The target is a methyltransferase from *Caldisericum exile*, and the binder is a small helical protein of 94 residues.

Target sequence: MRIVSGKFKGMEIISPPRNLELRPTSDRVREAIFDVIRFDITDKVFLDLFAGSGAVGIEAVSEGAKFVYFVENNKKAVDVIKKNIAKFGIREQCKILVRDVFKFLSDPQLEREVDFIFLDPPYKTHFASETLETLKNSSIVKKGSIIIAEHSEEEFLSEAYVGKVLLSKFKEKRYGKIVVSYFIRA
Starting binder sequence: DEDKEILEELKELILELFYIIVKLAVKIEKSTDEEKRKKTRKQLKSFIKLLEVAIDLYIKVAAKVDEDDDDDDDNKETMELFKEKLKSAKEYLQ

A model of the two together, with the target as the first chain:
């Protein structure tokens, strides 16, 4: 698994010793995601929900993001994220939140406003839809925030989520059995 | 079916128009330059008009697509979501 573009292009990302995530985001899917957001991510704040090894959040820094929050509650995955942060020398641009995602979202206390939110929950959990149902009422989603959901083709996501705010899908891309859906907070 | 293809293209256009409208609204909110705000507000009004036309056309084409009642329920939900987008977009002009 390697950084595909930006200032760390070609550098190897440290993976967990065992495949506990079952299916990490492929380098191709990660490249395609950043092709969509590359021109908007410079100097922005990125939130990597269900962070795993931190590959997507580290790619965001490589592409010019100012700061990345990683949310991950698995201790082995947190240790891998820490090793990668040290390897890439980005400690001052990152913060790891060792929390369950839904507990974090119920009372988010962040020092920085978040511009991009990425979610890649465990396969076959319907957590992508549940996360969007939670985010539509969350204070961390500001007007213009972009939410990126990687999910199985079997998990149908609505065209919009209407709560305290409106989350509106504006793009959807399919990569075999994987779908990436893009929402903007209105 | 050609009408179903038109519905999918209109859906994609509606989603992209709404994305542009939100980006323009954020730009207006963050700008302190009154001349830039005026230009951006004019663009915003134009895109809201386009969104409204695209949604009206979607409704007309969807009405031509004769399907079972189950298909009607799916189109009605989509139309309600599009009407909500238009309502939200028009509020940016307030």
């Amino acid at each position: 698994m390697r950084i595909v573009s930006g200032k760390f292009k070609g550098m190897e990302i440290i993976s967990p010793p065992r495949n506990l995530e079952l299916r990490p985001t492929s380098d191709r899917v990660r490249e395609a995601i950043f092709d969509v957001i590359r021109f908007d991510i410079t100097d922005k704040v990125f939130l990597d929900l269900f962070a795993g090894s931190g590959a997507v959040g580290i790619e965001a820094v490589s592409e010019g993001a100012k700061f990345v929050y990683f949310v991950e509650n698995n201790k082995k995955a947190v240790d891998v994220i820490k090793k990668n942060i040290a390897k890439f020398g980005i400690r001052e641009q990152c913060k790891i939140l060792v929390r369950d995602v839904f507990k974090f979202l119920s009372d988010p206390q962040l020092e920085r406003e978040v511009d991009f939110i990425f979610l890649d929950p465990p396969y076959k959990t319907h957590f992508a839809s549940e996360t969007l149902e939670t985010l539509k009422n969350s204070s961390i989603v500001k007007k213009g925030s972009i939410i990126i959901a990687e999910h199985s083709e079997e998990e149908f996501l609505s065209e919009a989520y209407v709560g305290k705010v409106l989350l509106s899908k504006f793009k959807e891309k399919r990569y075999g059995k994987i779908v990436v859906s893009y929402f903007i907070r209105a | 079916d050609e009408d179903k293809e038109i519905l999918e293209e209109l859906k994609e256009l509606i989603l992209e128009l709404f994305y542009i409208i939100v980006k323009l609204a954020v730009k207006i909110e963050k700008s302190t330059d009154e001349e830039k705000r005026k230009k951006t507000r004019k663009q915003l009004k134009s895109f809201i008009k386009l969104l409204e036309v695209a949604i009206d056309l979607y409704i007309k084409v969807a009405a031509k697509v004769d399907e079972d009642d189950d298909d009607d329920d799916d189109n009605k939900e989509t139309m309600e979501l599009f009407k909500e987008k238009l309502k939200s977009a028009k509020e940016y002009l307030q």

Everything below, from the structures to the effects on binding, is computed rather than measured, and may be wrong.

## p.Tyr19Val with p.Val22Ser

How do p.Tyr19Val and p.Val22Ser, made together in the first helix, alter the way the binder recognises the target? Recognition is predicted to worsen by a wide margin, so the starting design remains the parent sequence, the one each new design is built on and compared with.

In the parent sequence, the binder's Tyr19 packs against the target's Phe170 and Ile184, while Val22 sits against Ile184 and Ala186. With both replaced, the model no longer settles on a reliable way of docking, so there are no new contacts to read. The pair trades an aromatic ring for a small side chain and a nonpolar group for a polar one, which probably weakens the grip on this greasy patch. Which replacement matters more is unknown.

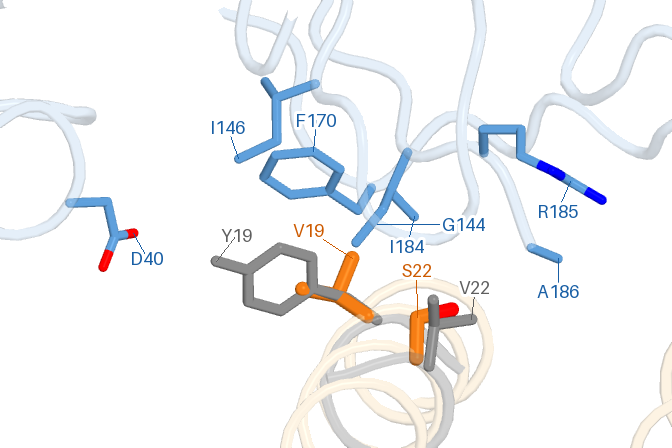
The replacements p.Tyr19Val and p.Val22Ser laid onto the earlier design's pose, near the target's Phe170, Ile184 and Ala186, with old side chains in gray, new ones in orange and target residues in blue. Only one of the repeated predictions is pictured each time, with dashes for its possible hydrogen bonds; only those that persist from model to model count as bonds in the text.

## p.Val22Tyr with p.Lys85Thr

Would a variant carrying p.Val22Tyr and p.Lys85Thr be a stronger or a weaker candidate for binding the target? Much weaker, the prediction suggests, and the parent sequence is kept.

Val22 is back in its place against the target's Ile184 and Ala186. Lys85, in the binder's third helix, starts with a hydrogen bond to the target's Ser168. Once both are changed, the predicted complex loses its definition and neither new side chain can be given trustworthy contacts. Tyr is far bulkier than Val, so crowding at position 22 is a reasonable suspicion, but this design can't separate it from the change at position 85.

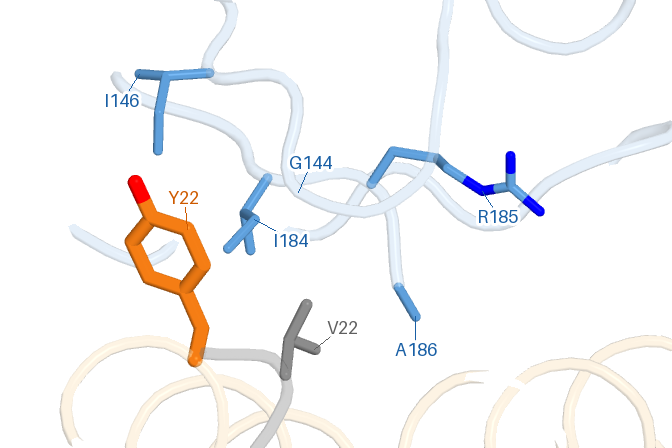
The replacement p.Val22Tyr, shown near the target's Gly144, Ile146, Ile184 and Ala186.

## p.Phe18Glu with p.Glu29Ser

Do p.Phe18Glu and p.Glu29Ser render the binder less effective at binding the target? Yes, far less effective by prediction, and the parent sequence stays as it is.

Both positions lie in the first helix. Phe18 packs on the target's Leu166, Ser168 and Ala186, and Glu29 forms a salt bridge with the target's Lys143. The altered binder has no dependable predicted placement on the target. The likely trouble is that a negative charge arrives beside nonpolar Leu166 and Ala186 while Ser, being uncharged, gives up the attraction to Lys143. The two effects remain tangled together.

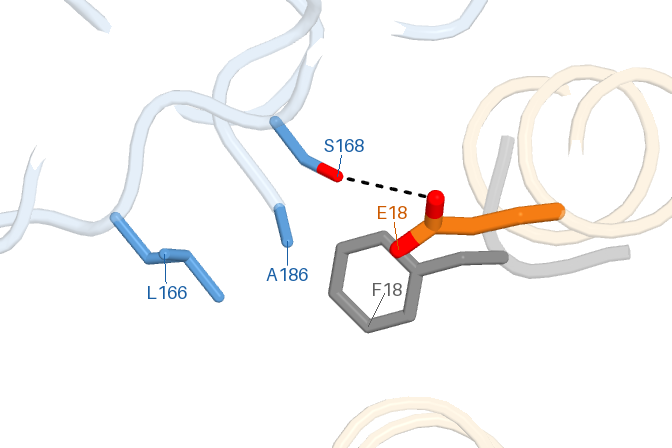
The replacement p.Phe18Glu, shown near the target's Leu166, Ser168 and Ala186.

## p.Phe18Met with p.Glu84Ser

How do p.Phe18Met and p.Glu84Ser alter the way the binder recognises the target? The prediction has recognition worsening greatly, and the parent sequence is again retained.

Phe18 faces the same three target residues, Leu166, Ser168 and Ala186. Glu84, in the third helix, only grazes the target's Val162. Here too the model fails to commit to one arrangement of the complex. The contacts don't explain so large a drop: Met is still nonpolar, and Glu84 had little contact to lose. Nothing in this design shows which replacement is responsible.

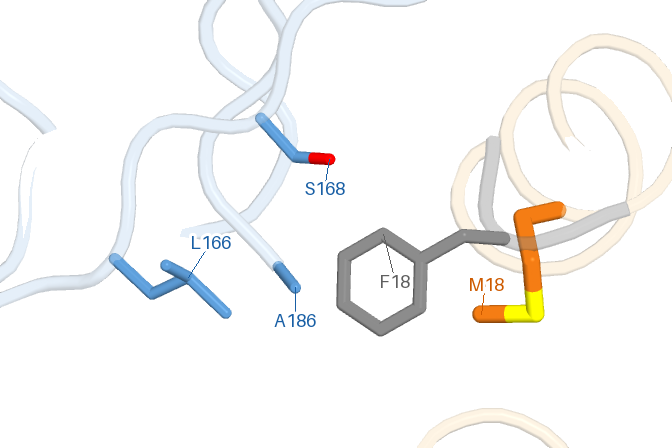
The replacement p.Phe18Met, shown near the target's Leu166, Ser168 and Ala186.

## p.Lys85Ile

Would the p.Lys85Ile variant be a stronger or a weaker candidate for binding the target? Much stronger, by prediction, and it becomes the new parent sequence.

This replacement stands alone, so the change in outcome belongs to it. Lys85 gives up its hydrogen bond to the target's Ser168, and Ile85 lies only lightly against Leu166 and Ser168. Elsewhere, the binder's Lys11 loses its salt bridge with the target's Glu159 but still packs on it, and Leu15 moves from Phe170 to Glu159. A nonpolar side chain may simply suit the neighbourhood of Leu166 better than a charged one, though such faint contacts don't fully account for a gain this large.

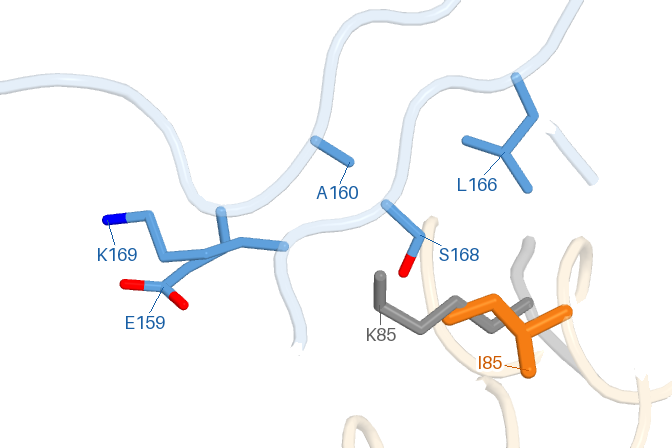
The replacement p.Lys85Ile, shown near the target's Glu159, Ala160, Leu166 and Ser168.

## p.Lys11Asn with p.Phe18Ile

Do p.Lys11Asn and p.Phe18Ile render the binder less effective at binding the target? Yes, the prediction makes it far less effective, and the parent sequence with Ile85 is kept.

Lys11, near the start of the first helix, packs on the target's Glu159, and Phe18 rests on Leu166, Ser168 and Ala186. After the two replacements, the computed complex is too uncertain to say what either residue touches. Asn is shorter than Lys and carries no charge, so it may have less to offer the acidic Glu159. Whether that matters more than the swap at position 18 can't be told.

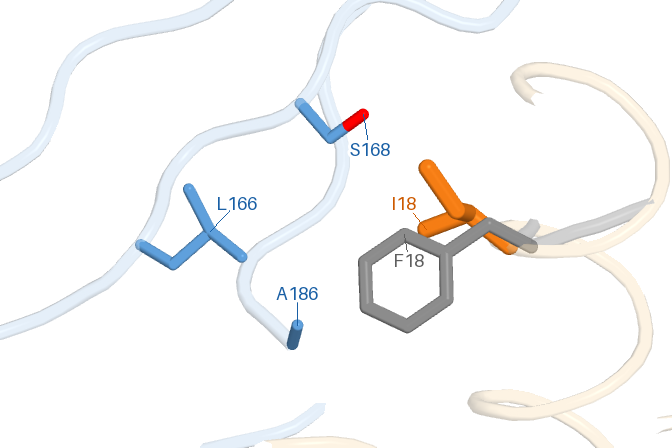
The replacement p.Phe18Ile, shown near the target's Leu166, Ser168 and Ala186.

## p.Glu29Asp

How does p.Glu29Asp alter the way the binder recognises the target? Recognition is essentially unchanged in the prediction, and the parent sequence keeps Glu29.

In the first helix, Glu29 forms a salt bridge with the target's Lys143, and Asp29 forms one too. Asp is one carbon shorter but has the same negative charge, and that charge is probably what matters most beside a lysine.

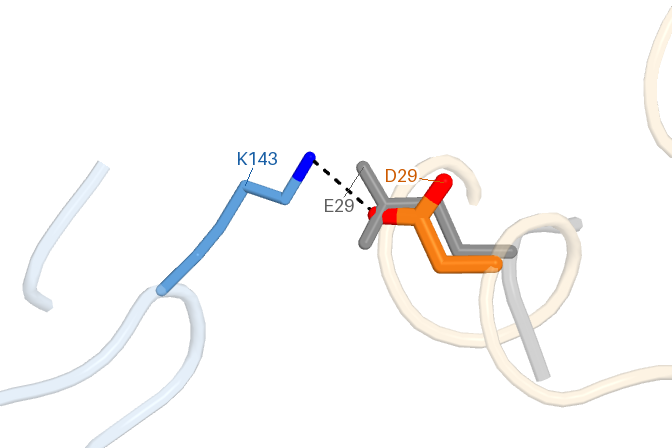
The replacement p.Glu29Asp, shown near the target's Lys143.

## p.Leu15Gly with p.Leu81Asp

Would a variant with p.Leu15Gly and p.Leu81Asp be a stronger or a weaker candidate for binding the target? Much stronger, according to the prediction, and both replacements are carried forward.

Leu15, in the first helix, packs on the target's Glu159; Gly15 has no side chain and is left just brushing Lys169 and Phe170. Leu81, in the third helix, packs on the target's Ala160. Asp81 keeps that contact and adds hydrogen bonds from its side chain to the backbone of Glu159 and Ala160. Nearby, the binder's Glu77 gains a hydrogen bond to Ser158, Phe82 packs on Glu159 and Glu84 packs on Val162. The cost is Lys23's salt bridge with the target's Asp40. Asp81's new bonds are a likely source of the gain, but the pair was not tested apart.

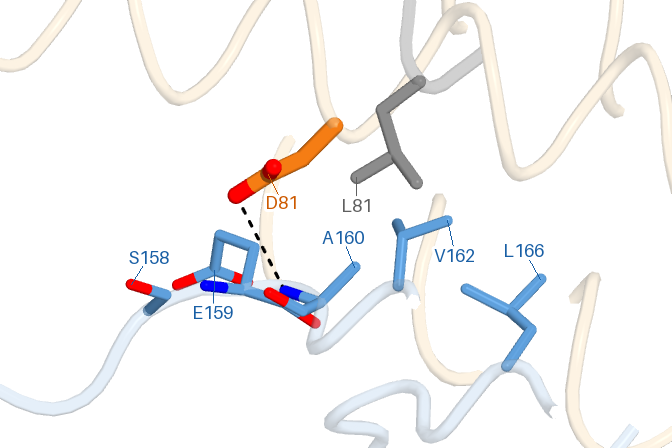
The replacement p.Leu81Asp, shown near the target's Ser158, Glu159, Ala160 and Val162.

## p.Phe18Met with p.Ala25Ser

Do p.Phe18Met and p.Ala25Ser render the binder less effective at binding the target? No, more effective by a clear step in the prediction, and the pair joins the parent sequence.

Phe18 packs on the target's Leu166, Ser168 and Ala186, whereas Met18 touches the same three only lightly. Ala25, one helical stretch further along, has no lasting contact with the target, but Ser25 forms a hydrogen bond to Lys143. That new polar contact may help offset the looser fit at position 18, though neither replacement can claim the improvement for itself. Met18 also appeared in an earlier design that fared badly, so its effect seems to depend on what accompanies it.

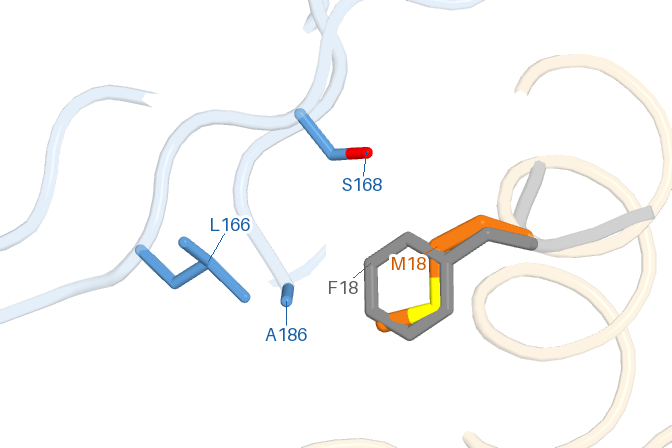
The replacement p.Phe18Met, shown near the target's Leu166, Ser168 and Ala186.

## p.Glu29Trp with p.Glu84Tyr

How do p.Glu29Trp and p.Glu84Tyr alter the way the binder recognises the target? Recognition is predicted to worsen, and the parent sequence is left alone.

Glu29 both packs on the target's Lys143 and pairs with its charge; Trp29 finds no lasting contact at all. In the third helix, Tyr84 holds on to Val162 and adds Leu166. Even so, Lys23 comes away from Ile184, Asp81 loses its bond to the backbone of Glu159, and Ile85 no longer packs on Ser168. The missing acid opposite Lys143 is a plausible part of the loss, but the two replacements share the blame.

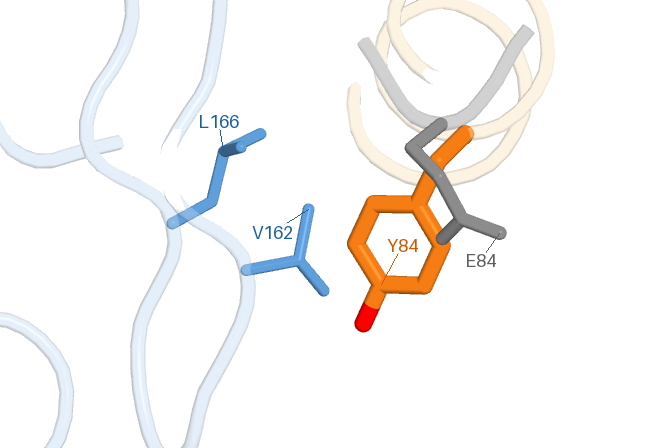
The replacement p.Glu84Tyr, shown near the target's Val162 and Leu166.

## p.Lys30Glu with p.Leu44Met

Would a variant with p.Lys30Glu and p.Leu44Met be a stronger or a weaker candidate for binding the target? Neither; the prediction rates it about equal, and the parent sequence continues.

Lys30 is in the first helix and Leu44 in the second. Neither has a lasting contact with the target, before or after the change. Even reversing a charge at position 30 matters little here, presumably because the side chain is too far from the target to influence it much.

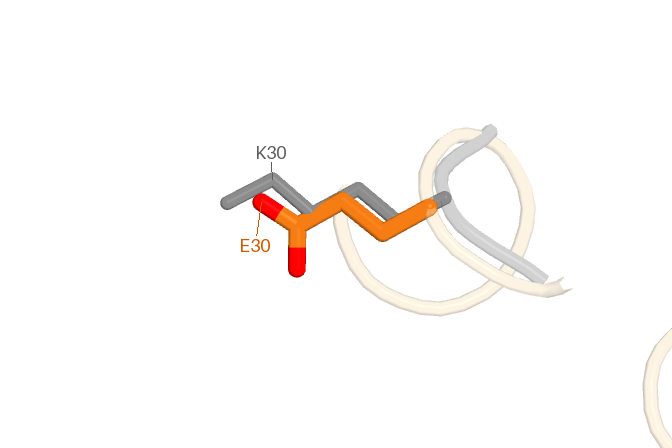
The replacement p.Lys30Glu, where no target residue is close enough to be drawn.

## p.Glu16Trp with p.Phe82His

Do p.Glu16Trp and p.Phe82His render the binder less effective at binding the target? No; it is predicted to be about equally effective, so the parent sequence stands.

Glu16, in the first helix, merely skims the target's Phe170, while Trp16 packs firmly against it, one aromatic ring near another. In the third helix, Phe82 packs on Glu159, but His82 hardly reaches it. A contact gained and a contact weakened may cancel out, although the paired test can't confirm that.

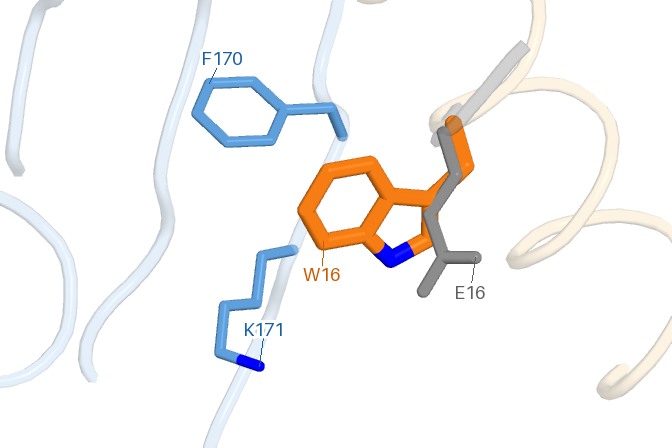
The replacement p.Glu16Trp, shown near the target's Phe170 and Lys171.

## p.Asp81Pro with p.Phe82His

How do p.Asp81Pro and p.Phe82His alter the way the binder recognises the target? Recognition worsens severely in the prediction, and the parent sequence keeps Asp81 and Phe82.

Asp81 hydrogen-bonds to the backbone of the target's Glu159 and Ala160 and packs on both. Pro81 retains only the packing on Ala160, since its side chain cannot form hydrogen bonds. His82 is again barely in reach of Glu159. Glu77's bond to Ser158 disappears, as does Ile85's packing on Ser168. Because His82 was also present in the previous design, which held level, suspicion falls mainly on Pro81, though this is not proof.

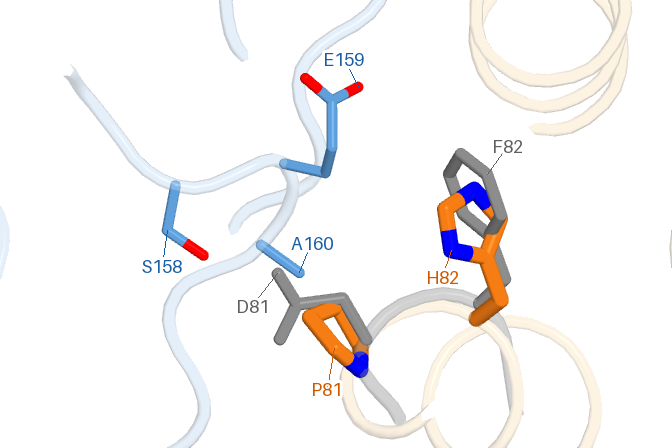
The replacements p.Asp81Pro and p.Phe82His, shown near the target's Ser158, Glu159 and Ala160.

## p.Glu29Asp, in the newer parent

Would the p.Glu29Asp variant be a stronger or a weaker candidate for binding the target, now that the surrounding sequence has changed? Neither; it is predicted to be roughly equivalent, and Glu29 stays.

Glu29 packs on the target's Lys143 and forms a salt bridge with it. The shorter Asp29 gives up the packing but keeps the salt bridge. As in the earlier background, preserving the negative charge appears to be enough.

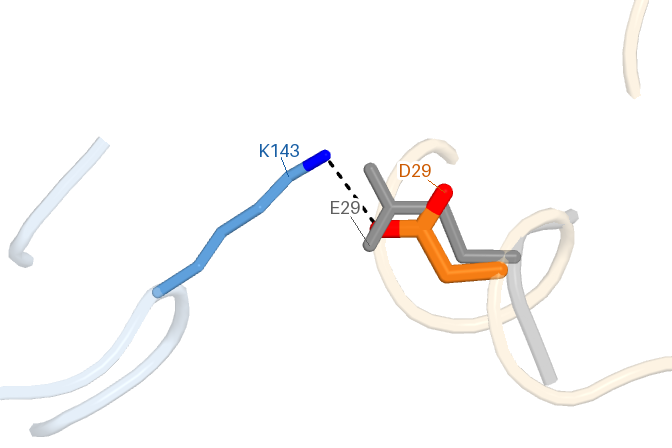
The replacement p.Glu29Asp in the newer parent sequence, shown near the target's Lys143.

## p.Phe82Leu with p.Ile85Arg

Do p.Phe82Leu and p.Ile85Arg render the binder less effective at binding the target? Yes, less effective, the prediction indicates, and the parent sequence is unchanged.

Both sit in the third helix. Phe82 packs on the target's Glu159, but Leu82 makes no lasting contact. Ile85 packs on Ala160, Leu166 and Ser168. Arg85 instead hydrogen-bonds to Ser168 and to the backbone of Glu159, and packs on Glu159. Meanwhile Asp81 loses both of its backbone bonds and Glu77 loses Ser158. Arg85's new polar contacts seem to come at the expense of those already there, and of nonpolar packing around Leu166.

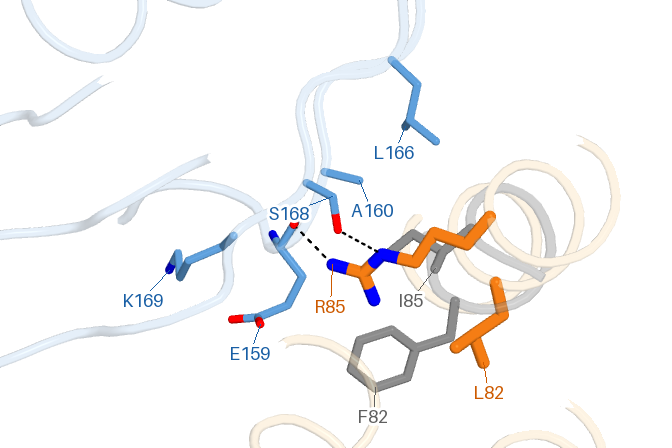
The replacements p.Phe82Leu and p.Ile85Arg, shown near the target's Glu159, Ala160, Leu166 and Ser168.

## p.Ile28Val

How does p.Ile28Val alter the way the binder recognises the target? Recognition is predicted to stay about the same, and the parent sequence retains Ile28.

Residue 28 is in the first helix but has no lasting contact with the target in either form. Val is only slightly smaller than Ile and equally nonpolar, so a quiet result is unsurprising. The one difference is that Lys23 stops packing on the target's Ile184, apparently at little cost.

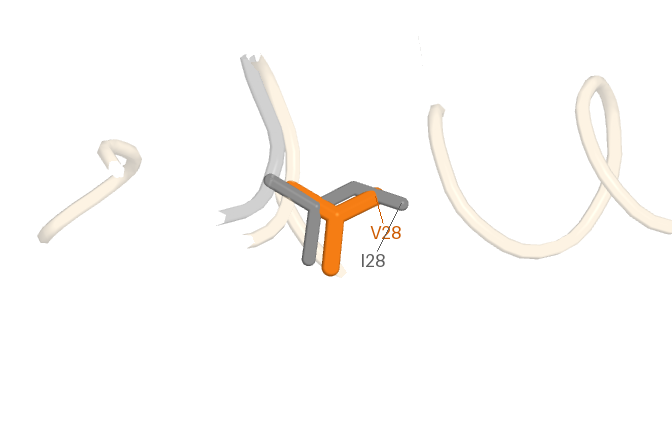
The replacement p.Ile28Val, where no target residue is close enough to be drawn.

## p.Tyr92Trp

Would the p.Tyr92Trp variant be a stronger or a weaker candidate for binding the target? Weaker, by prediction, and Tyr92 remains in the parent sequence.

Tyr92, near the end of the third helix, packs on the target's Lys143. Trp92 does the same and also reaches Ala186. Lys23 again loses its packing on Ile184, but that loss accompanied no penalty in the previous design. The contacts therefore leave the decline unexplained; the larger Trp may fit less comfortably.

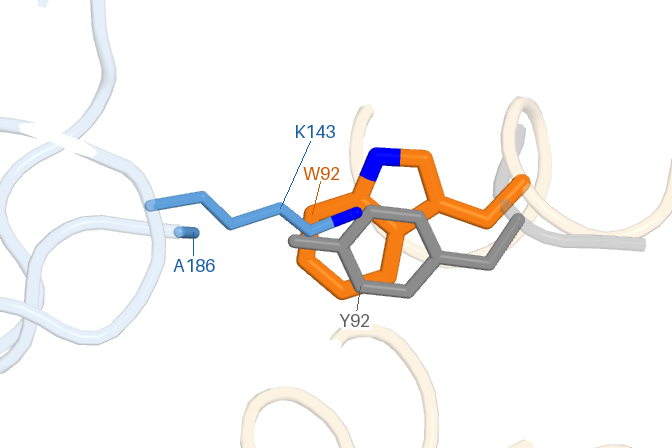
The replacement p.Tyr92Trp, shown near the target's Lys143 and Ala186.

## p.Val22Phe

Does p.Val22Phe render the binder less effective at binding the target? Yes, much less effective in the prediction, and the parent sequence keeps Val22.

Val22 packs on the target's Ile184 and Ala186. Phe22 touches both and adds Lys143 and Gly144, yet Ser25 loses its hydrogen bond to Lys143 and Lys23 its packing on Ile184. The bulky ring probably crowds this spot, disturbing its neighbours by more than its own extra contacts repay.

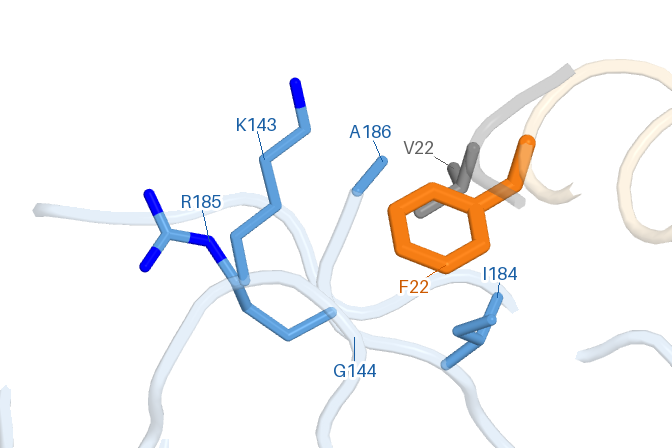
The replacement p.Val22Phe, shown near the target's Lys143, Gly144, Ile184 and Ala186.

## What this target wants from a binder

The best design overall carries p.Leu15Gly, p.Phe18Met, p.Ala25Ser, p.Leu81Asp and p.Lys85Ile, and is predicted to bind far better than the starting sequence.

Final binder sequence: DEDKEILEELKELIGELMYIIVKLSVKIEKSTDEEKRKKTRKQLKSFIKLLEVAIDLYIKVAAKVDEDDDDDDDNKETMEDFKEILKSAKEYLQ

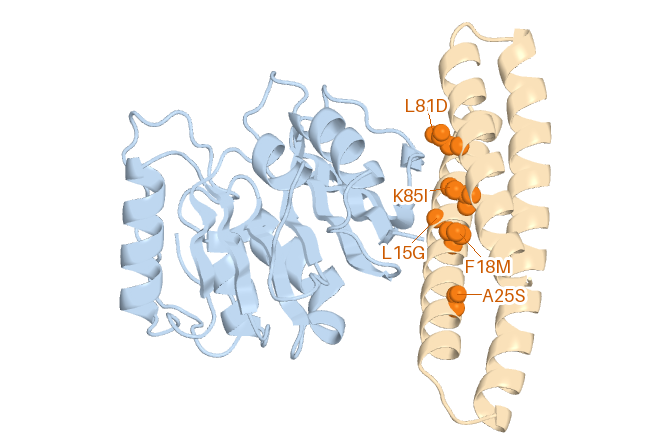
The whole final complex, with the target in pale blue, the binder in pale orange and the side chains that differ from the start as orange spheres.

The predictions favor a first helix that lays modest nonpolar side chains along the target's strands. Val22 suits Ile184 and Ala186, and larger aromatics there accompany heavy losses. Tyr19 packs on Ile146, Phe170 and Ile184 and hydrogen-bonds to Asp40 in the final model; its one replacement, by Val, failed alongside another change. Position 18 accepts Met in the final setting, while Glu and Ile appeared only in losing pairs.

Around Lys143, they favor an acid at position 29, where Glu and Asp do equally well, with Ser25 and Tyr92 close by. Trp at position 92 looks less suitable.

On the third helix, Asp81 is well matched to the exposed backbone of Glu159 and Ala160, and Pro is best avoided there. Ile85 is the clearest single gain, favoring a nonpolar side chain near Leu166 over Lys. Arg at that position did worse, though in company with another change. Positions 28, 30 and 44, away from the target, leave the most freedom.